Q: I want to work through the DUF5405 domain-containing protein from Morganellaceae as a nanobody target. What chemical problem does the site pose?

A: It mixes two surfaces that want opposite things. Greasy and aromatic side chains on its strands call for snug, nonpolar partners, while several lysines and arginines around them call for negative charge. A binder has to serve both without burying a charge that has no partner. Everything we discuss, poses and outcomes alike, comes from computer modelling and is likely but untested at the bench.

Q: Here are the two chains, numbered straight along each sequence as shown.
Target: MTLDPKDGVYISGTAFAIQRHVDEDSKAVQWRLLQINKLARCYELVCCHSDPWLLAIELTSYHVNRVKGKGIKSLDVYRQTVDVISRRCETAINALRPETLGGALNV
Starting nanobody: EVQLQASGGGLVQAGGSLRLSCAASRSLFDFVIMGWYRQAPGKQRELVASILSDGDTDYPDSVKGRFAISRDNAENTVYLQMNSLKPEDTAVYYCNTWGDYGRDFWGQGTQVTVSS

Predicted starting complex, target first:
Amino acid sequence: MTLDPKDGVYISGTAFAIQRHVDEDSKAVQWRLLQINKLARCYELVCCHSDPWLLAIELTSYHVNRVKGKGIKSLDVYRQTVDVISRRCETAINALRPETLGGALNV
Amino acid sequence: EVQLQASGGGLVQAGGSLRLSCAASRSLFDFVIMGWYRQAPGKQRELVASILSDGDTDYPDSVKGRFAISRDNAENTVYLQMNSLKPEDTAVYYCNTWGDYGRDFWGQGTQVTVSS
């Protein structure tokens, strides 16, 4: 799938994006974690939740496990990884909330 | 809006090496995929190396072990190191970025010619 700037934000320095999808019929909000498939040049759904902070947990866990898979055994590196990834997720989630987009809505 | 300037091509003897450079007009952190493609006369453009924003690389079997893609975020530049070159590697080489919400950007080609 292709990322749409109206409802999706790429997470800089990662292979992931977050999408806030609103179902056309039910108006239910679904937050989606997407991962790039570099060969197909598309985003693929990894998981979705009604609570976007669960996506931040998923992505943070992924990156800590990736550091561990490289053989790095440092609590300081793990803590730094959590801080960087969680802040980037927070920025992306906040950019997609209707109240954060309210500047255009306050016209 | 994105400009990519590829350079480093030329004539080299079989078994030789070349390093291609692709300078980007903006930060490499804005791109998800960066890559090198090549096109020989009468053939389709084919991928020869890709690097994802997290550092993962991929190569087709035809160049695996001989070509290496890398990037320098401080210089906004992507490189292709080509070793053990063969006449079959003769082509125009293009750099490419993907990630502006699914949009491709292409550089001008640089000619690589490998003589036997």
């Amino acid at each position: 799938m292709t990322l749409d700037p109206k409802d999706g934000v790429y997470i800089s320095g990662t292979a992931f994006a977050i999408q806030r999808h609103v179902d056309e019929d039910s108006k239910a909000v679904q937050w989606r974690l997407l991962q790039i498939n570099k060969l197909a040049r598309c985003y693929e759904l990894v998981c979705c939740h009604s609570d976007p902070w669960l996506l931040a947990i998923e992505l943070t866990s992924y990156h800590v496990n990736r550091v561990k898979g490289k053989g790095i055994k440092s609590l300081d590196v793990y803590r730094q990884t959590v801080d960087v990834i969680s802040r980037r997720c927070e920025t992306a989630i906040n950019a997609l909330r209707p109240e954060t987009l309210g500047g255009a809505l306050n016209v | 809006e994105v400009q990519l300037q590829a350079s480093g091509g030329g004539l080299v003897q079989a078994g030789g090496s070349l390093r291609l450079s692709c300078a980007a007009s903006r930060s490499l952190f804005d791109f998800v995929i960066m890559g090198w493609y090549r096109q020989a006369p009468g053939k389709q453009r084919e991928l020869v190396a890709s690097i994802l924003s997290d550092g993962d690389t991929d190569y087709p079997d035809s160049v695996k072990g001989r070509f290496a893609i890398s990037r320098d975020n401080a210089e906004n530049t992507v490189y292709l190191q080509m070793n053990s070159l063969k006449p079959e590697d003769t082509a125009v080489y293009y750099c490419n970025t993907w990630g502006d919400y699914g949009r491709d950007f292409w550089g001008q080609g640089t000619q690589v010619t490998v003589s036997s």
How does the starting binder meet the target?

A: In the model, its CDR1 places V32 against target Y10 and I36, and I33 against target K38. In CDR2, L52 covers target A15 and I36, S53 hydrogen-bonds to target Y10 and the backbone of T14, D54 pairs with target R66, and D58 pairs with target K38. In CDR3, W98 lies over target I36, R41 and Y43, Y101 sits on target L3, D4 and P5, and D104 forms a salt bridge with target R41. N96 and the framework residue Y37 also hydrogen-bond to R41.

Q: Start with CDR2. True or false: the L to F at position 52 variant would outperform the running best in binding the target.

A: False; it is predicted to underperform. L52 rests on target A15 and I36, a small nonpolar patch. With F52 the model finds no pose it can trust, so there are no new contacts to read. The larger, rigid ring may simply be too big for the space leucine fills.

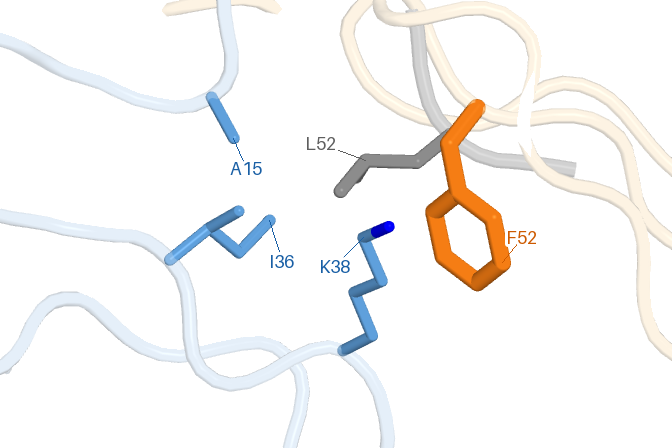
L52F in close-up, with the old side chain gray, the new one orange and target residues A15, I36 and K38 blue. These views use one predicted model apiece and draw its polar contacts as dashes; the description keeps to bonds found in a majority of the models.

Q: Evaluate how D to S at position 54, also in CDR2, affects this binder compared with the running best.

A: It probably underperforms the reference. D54 makes a salt bridge to target R66, packs against it and adds a backbone hydrogen bond. Serine is neutral, so it can't keep the salt bridge, and that loss is the likely reason. The variant's own pose is too uncertain to show what replaces it.

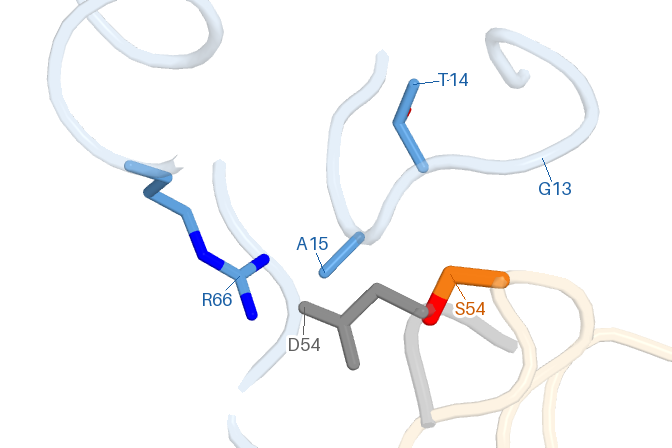
D54S in close-up, with target residues G13, T14, A15 and R66.

Q: I would like to ask, if you don't mind, whether D to G at position 56 is bad news for the binding of the binder.

A: Yes, it's expected to be bad news. That is more than the starting contacts suggest, since D56 only grazes target K38 and R66. Still, both are positive, and glycine removes a nearby negative charge, which may be what hurts. The modelled complex is not reliable enough to confirm it.

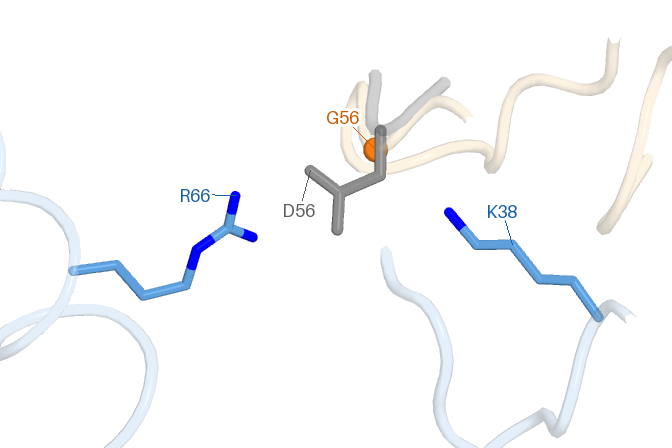
D56G in close-up, with target residues K38 and R66.

Q: In what direction, if any, would S to G at position 53 move binding to the target?

A: Upward, by prediction, so G53 is carried forward. On paper the swap looks costly: S53 hydrogen-bonds to target Y10 and to the backbone of T14, and G53 has only faint contact with Y10, G13 and T14. The lost bonds don't explain a gain. One inference is that this crowded spot favors having almost no side chain.

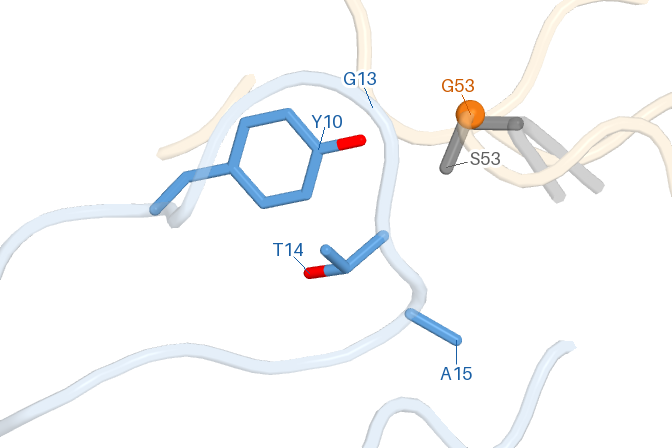
S53G in close-up, with target residues Y10, G13, T14 and A15.

Q: With G53 in place, true or false: the D to E at position 54 variant would outperform the running best in binding the target.

A: False; the model expects it to underperform. D54 now packs on target T14 and pairs with R66. E54 keeps both and also touches A15, so neither charge nor contact is missing. Nearby, the binder's D56 switches its salt bridge from target K38 to R66. Glutamate's extra length may fit less well here, though the contacts alone don't settle it.

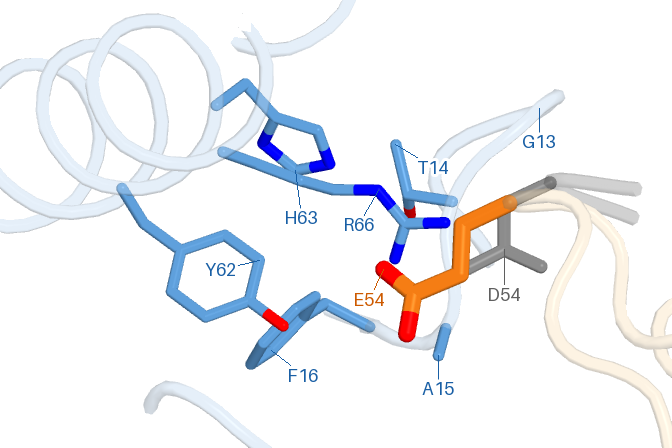
D54E in close-up, with target residues G13, T14, A15, F16, Y62, H63 and R66.

Q: Move to CDR3. Evaluate how W to L at position 98 affects this binder compared with the running best.

A: It probably matches the reference, so W98 stays. The tryptophan covers target I36, R41 and Y43, whereas L98 reaches only R41. The binder's I33 makes up some of the difference by packing on I36 and R41, while Y101 loses a hydrogen bond to the backbone of target G8. Those gains and losses plausibly cancel.

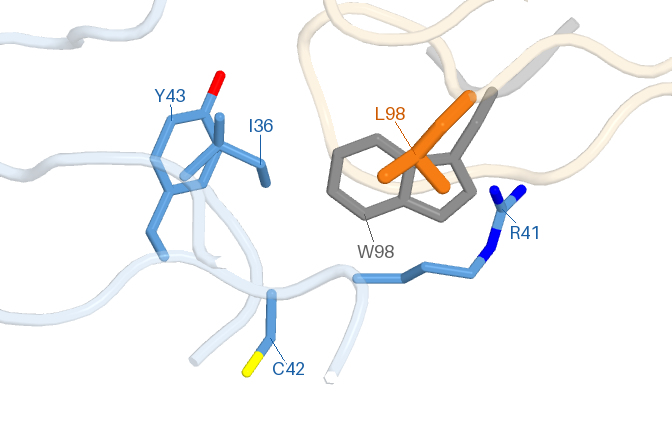
W98L in close-up, with target residues I36, R41, C42 and Y43.

Q: Back to CDR2. I would like to ask, if you don't mind, whether D to Y at position 54 is bad news for the binding of the binder.

A: Yes, very bad news, according to the predictions. D54 packs on target T14 and holds a salt bridge with R66. Tyrosine carries no negative charge and is much bulkier, so it probably gives up the pairing and crowds the site as well. The model can't place the variant with any assurance.

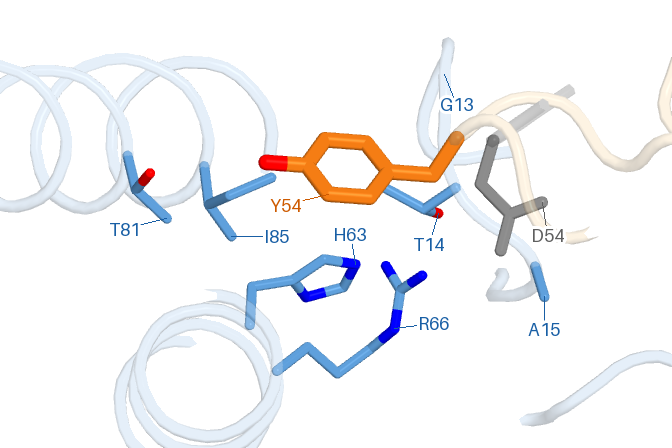
D54Y in close-up, with target residues G13, T14, A15, H63, R66, T81 and I85.

Q: In what direction, if any, would D to R at position 104, in CDR3, move binding to the target?

A: Sharply downward, by prediction. D104 forms a salt bridge with target R41. Arginine reverses the charge, so two positive groups would face each other where opposites had paired, and repulsion is the natural inference. No dependable pose emerges for the variant.

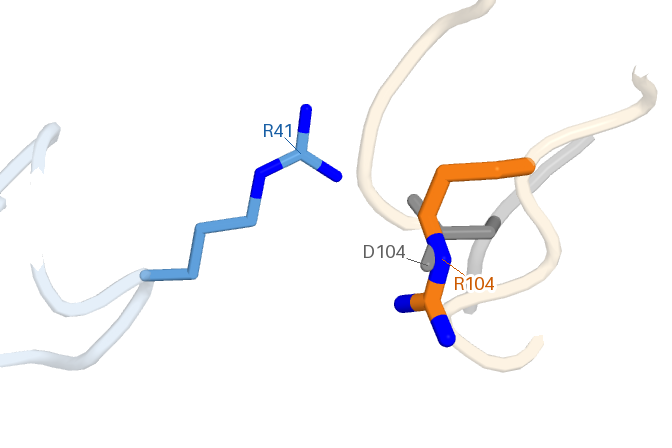
D104R in close-up, the variant laid onto the earlier design's pose, with target residue R41.

Q: We saw D to S at position 54 on the starting design. Now that G53 is present, true or false: this variant would outperform the running best in binding the target.

A: False; the two are predicted to tie, and D54 is kept. S54 still packs on target T14 but gives up the salt bridge with R66. This time the binder's D56 picks up R66, letting go of target K38, and L52 loses its contact with I36. A neighboring aspartate taking over R66 may be why the loss is tolerated here.

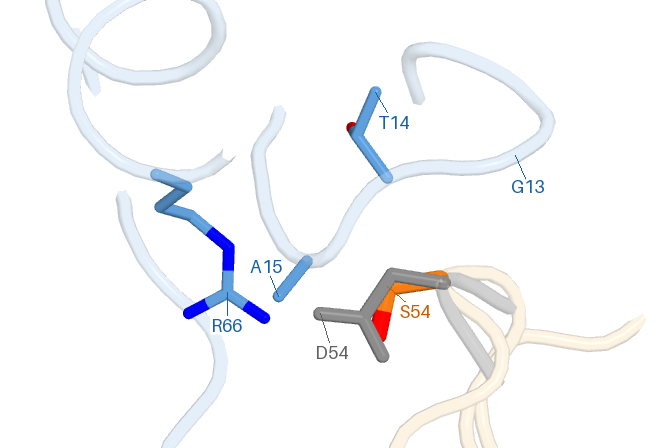
D54S on the G53 background in close-up, with target residues G13, T14, A15 and R66.

Q: Evaluate how Y to F at position 101, in CDR3, affects this binder compared with the running best.

A: It probably underperforms the reference. Y101 packs on target L3, D4 and P5, and its side chain hydrogen-bonds to the backbone of G8. F101 keeps all the packing and loses only that bond, because phenylalanine has no hydroxyl. The missing polar contact is the likeliest cause.

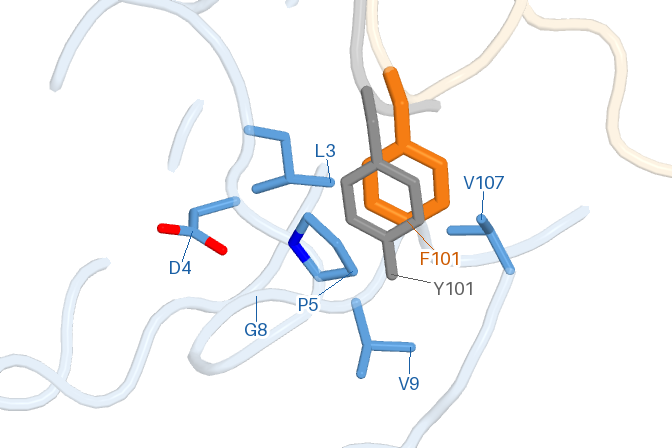
Y101F in close-up, with target residues L3, D4, P5, G8, V9 and V107.

Q: Target K38 and R41 are both positive. I would like to ask, if you don't mind, whether I to E at position 33, in CDR1, is bad news for the binding of the binder.

A: Yes, it's predicted to be very bad news, even though the charge finds a partner. I33 packs on target K38, while E33 forms a salt bridge with R41 instead. The new pairing evidently doesn't pay for the change. Perhaps a charged group is costly to settle where a nonpolar side chain sat, but the contacts don't prove that.

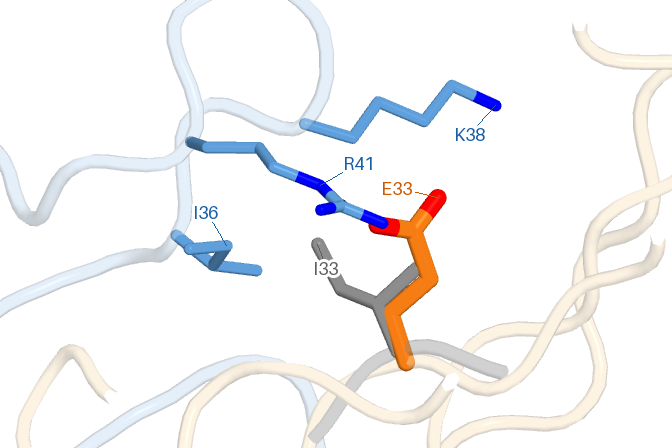
I33E in close-up, with target residues I36, K38 and R41.

Q: In what direction, if any, would D to W at position 100, in CDR3, move binding to the target?

A: Downward, the model suggests. D100 packs on target Y10, and W100 covers more, reaching L3 and P5 too. Yet its neighbor Y101 loses its contact with L3 and its hydrogen bond to the backbone of G8. The big side chain seems to take ground that Y101 was using well.

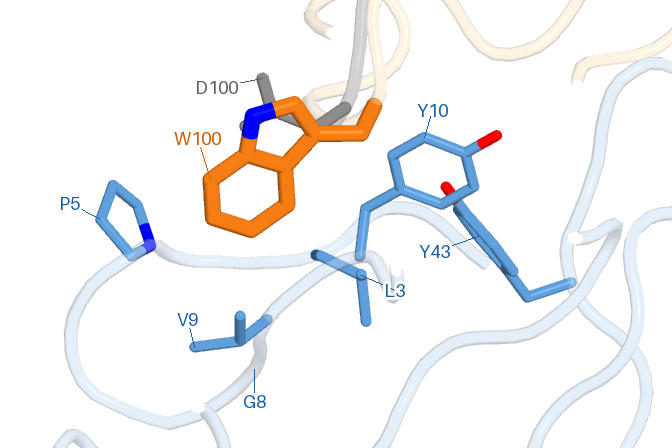
D100W in close-up, with target residues L3, P5, G8, V9, Y10 and Y43.

Q: At that same position, true or false: the D to S at position 100 variant would outperform the running best in binding the target.

A: True; it is predicted to outperform it, and S100 joins G53 in the running best. S100 still packs on target Y10, and its backbone gains a hydrogen bond to Y43. The binder's W98 also picks up contact with target C42. A small, uncharged residue may let this stretch of the loop sit closer to the target.

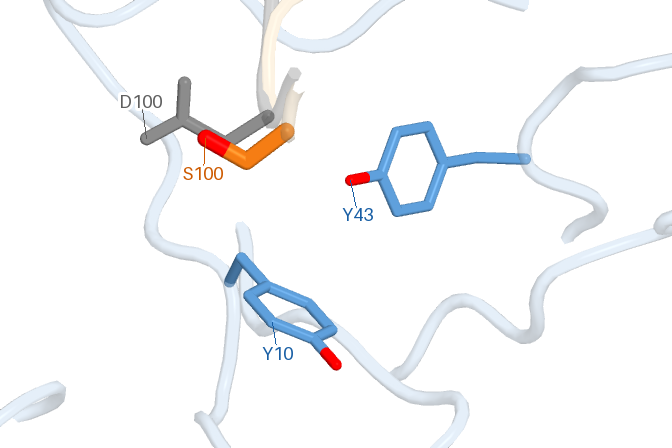
D100S in close-up, with target residues Y10 and Y43.

Q: Now CDR1. Evaluate how V to F at position 32 affects this binder compared with the running best.

A: It probably underperforms the reference by a wide margin. V32 packs on target Y10 and I36, a nonpolar contact that phenylalanine could in principle share. Size is therefore the likelier problem than polarity. The variant's pose is too doubtful to show where the ring would go.

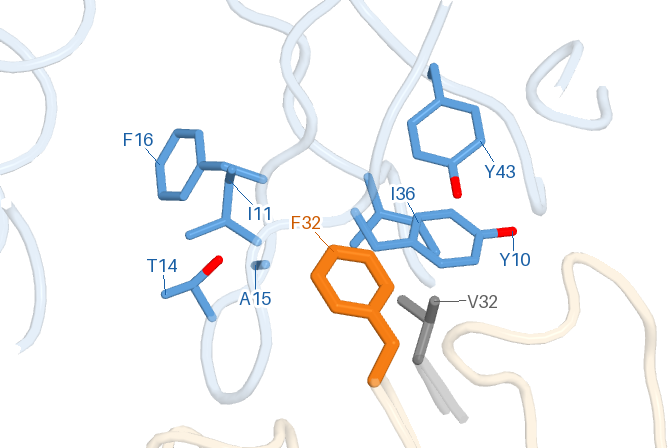
V32F in close-up, with target residues Y10, I11, T14, A15, F16, I36 and Y43.

Q: I would like to ask, if you don't mind, whether F to Y at position 29, also in CDR1, is bad news for the binding of the binder.

A: Neither good nor bad, by prediction, so F29 remains. Both residues pack on target S12 and hydrogen-bond to it through their own backbone, which the swap leaves alone. The added hydroxyl finds no new partner. Elsewhere the binder's W98 loses contact with target C42, apparently at little cost.

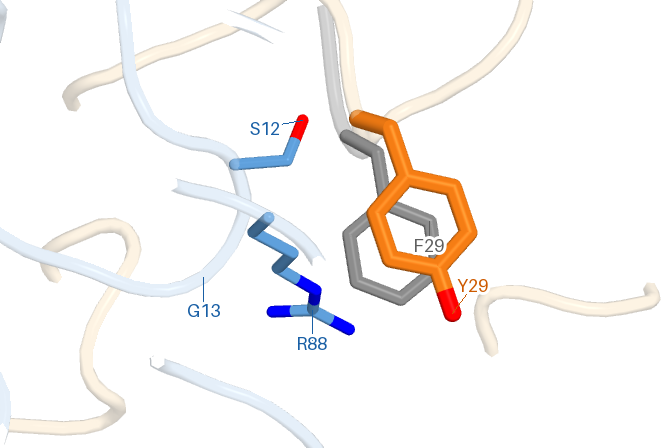
F29Y in close-up, with target residues S12, G13 and R88.

Q: In what direction, if any, would G to I at position 53 move binding to the target?

A: Steeply downward, by prediction. G53 has only light contact with target Y10, G13 and T14, while I53 packs on G13, T14 and A15. That extra contact comes with losses: the binder's F29 leaves target S12, D54 leaves T14, and W98 leaves C42. A bulky side chain probably pushes its neighbors out of place.

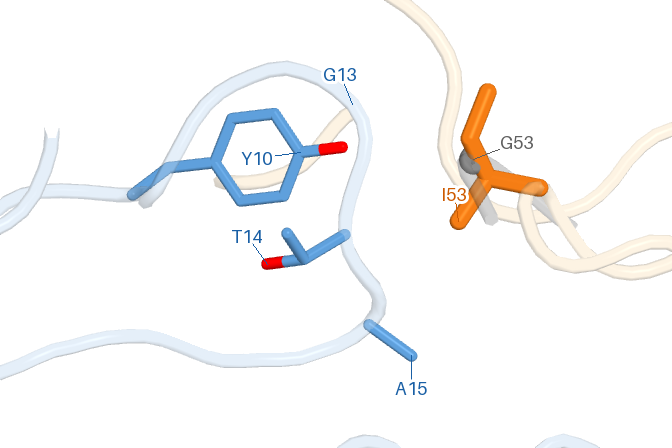
G53I in close-up, with target residues Y10, G13, T14 and A15.

Q: True or false: the Y to H at position 101 variant would outperform the running best in binding the target.

A: False; it is expected to underperform. Y101 packs on target L3, D4 and P5 and bonds to the backbone of G8. H101 holds L3 and P5 and bonds to the backbone of L3 instead, dropping D4 and G8. It still has a hydrogen bond, so the smaller ring's poorer reach is a plausible reason.

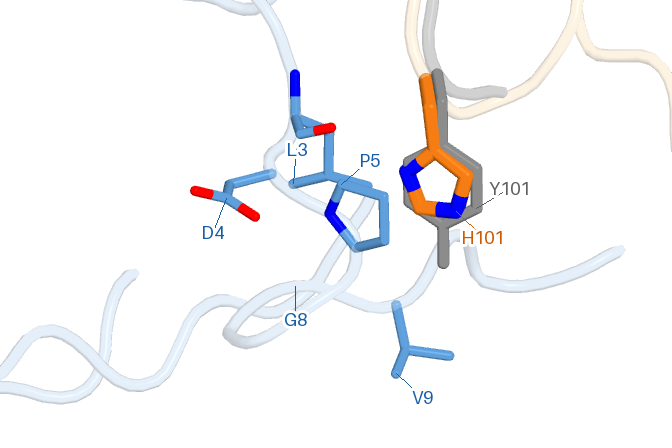
Y101H in close-up, with target residues L3, D4, P5, G8 and V9.

Q: W to L at position 98 came up before S100 was in place. Evaluate how it affects this binder compared with the running best now.

A: It probably outperforms the reference, so L98 is carried forward. W98 spans target I36, R41, C42 and Y43, and L98 keeps only R41. As before, the binder's I33 moves in on I36 and R41. Y37 loses its hydrogen bond to R41, but this time Y101 isn't reported to lose its bond to G8. That may be why the same swap now helps, though the contacts can't prove it.

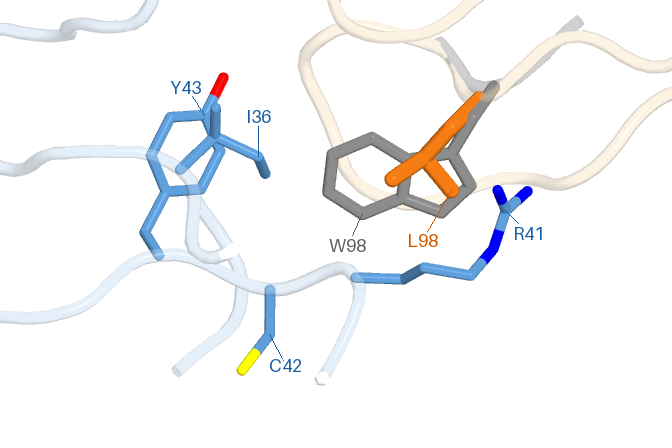
W98L on the background with G53 and S100 in close-up, with target residues I36, R41, C42 and Y43.

Q: I would like to ask, if you don't mind, whether L to I at position 52 is bad news for the binding of the binder.

A: No, neither good nor bad, the model says, and L52 stays. It packs on target I36 and K38; I52 keeps only K38, and the binder's I33 loses its own contact with K38. Isoleucine is about leucine's size and just as nonpolar, which probably explains why so little changes.

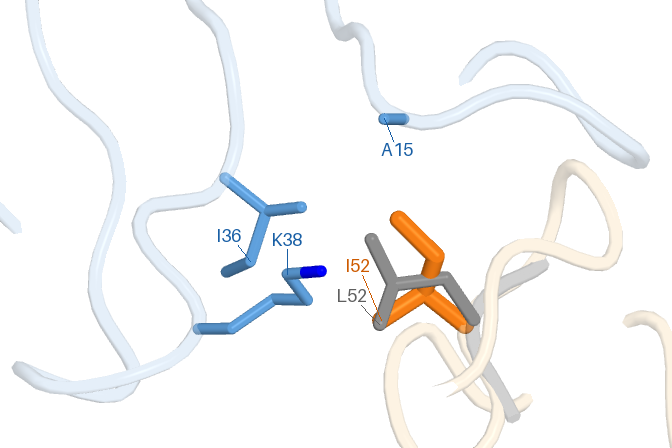
L52I in close-up, with target residues A15, I36 and K38.

Q: Which design comes out on top overall?

A: The one carrying S53G, D100S and W98L together. It is predicted to bind far better than the starting nanobody, and its modelled interface is a confident one.
Best design: EVQLQASGGGLVQAGGSLRLSCAASRSLFDFVIMGWYRQAPGKQRELVASILGDGDTDYPDSVKGRFAISRDNAENTVYLQMNSLKPEDTAVYYCNTLGSYGRDFWGQGTQVTVSS

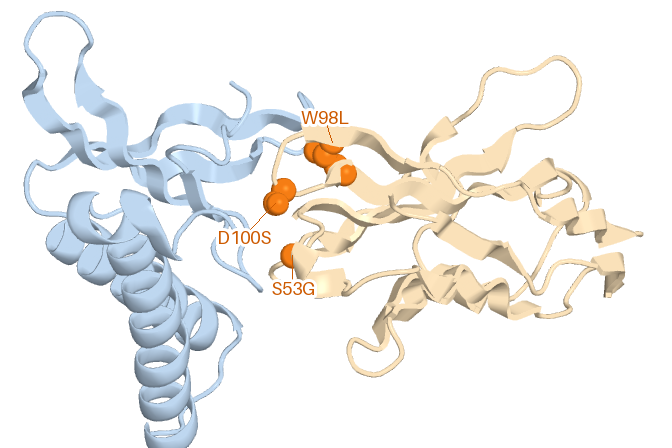
The whole complex, with the target pale blue, the binder pale orange, and the side chains that differ from the start shown as orange spheres.

Q: So what does this target want from a binder?

A: The predictions favor modest nonpolar side chains at the center, negative charges toward the basic residues, and very little bulk where the loops run close.

At the center, keep V32 against target Y10 and I36, and I33 against I36, K38 and R41. Phenylalanine at 32 and glutamate at 33 are both predicted to be severe losses. Position 52 wants a medium aliphatic residue: leucine and isoleucine tie, while phenylalanine looks worse. At 98, leucine is favored once S100 is present, but it only ties with tryptophan before that, so its value depends on the background.

For charge, keep D104 opposite target R41 and avoid a positive residue there. D54 suits target R66: glutamate looks worse and tyrosine far worse. Serine at 54 looks worse on the starting design but ties once G53 is in place, so that charge isn't always essential. D56 pairs with target K38 in the best design, and glycine there looks harmful, though that was tried only on the starting design.

Where space is tight, the model prefers glycine at 53 over serine, and strongly over isoleucine. At 100 it prefers serine over aspartate, with tryptophan worse than aspartate. More contact at either place doesn't mean better binding.

At the edge, Y101 is worth keeping, since it combines packing on target L3, D4 and P5 with a hydrogen bond to the backbone of G8, and both phenylalanine and histidine look worse. Position 29 is more forgiving: phenylalanine and tyrosine come out even. N96 and D58 also touch target R41 and K38, but with no swaps tried there, their importance remains open.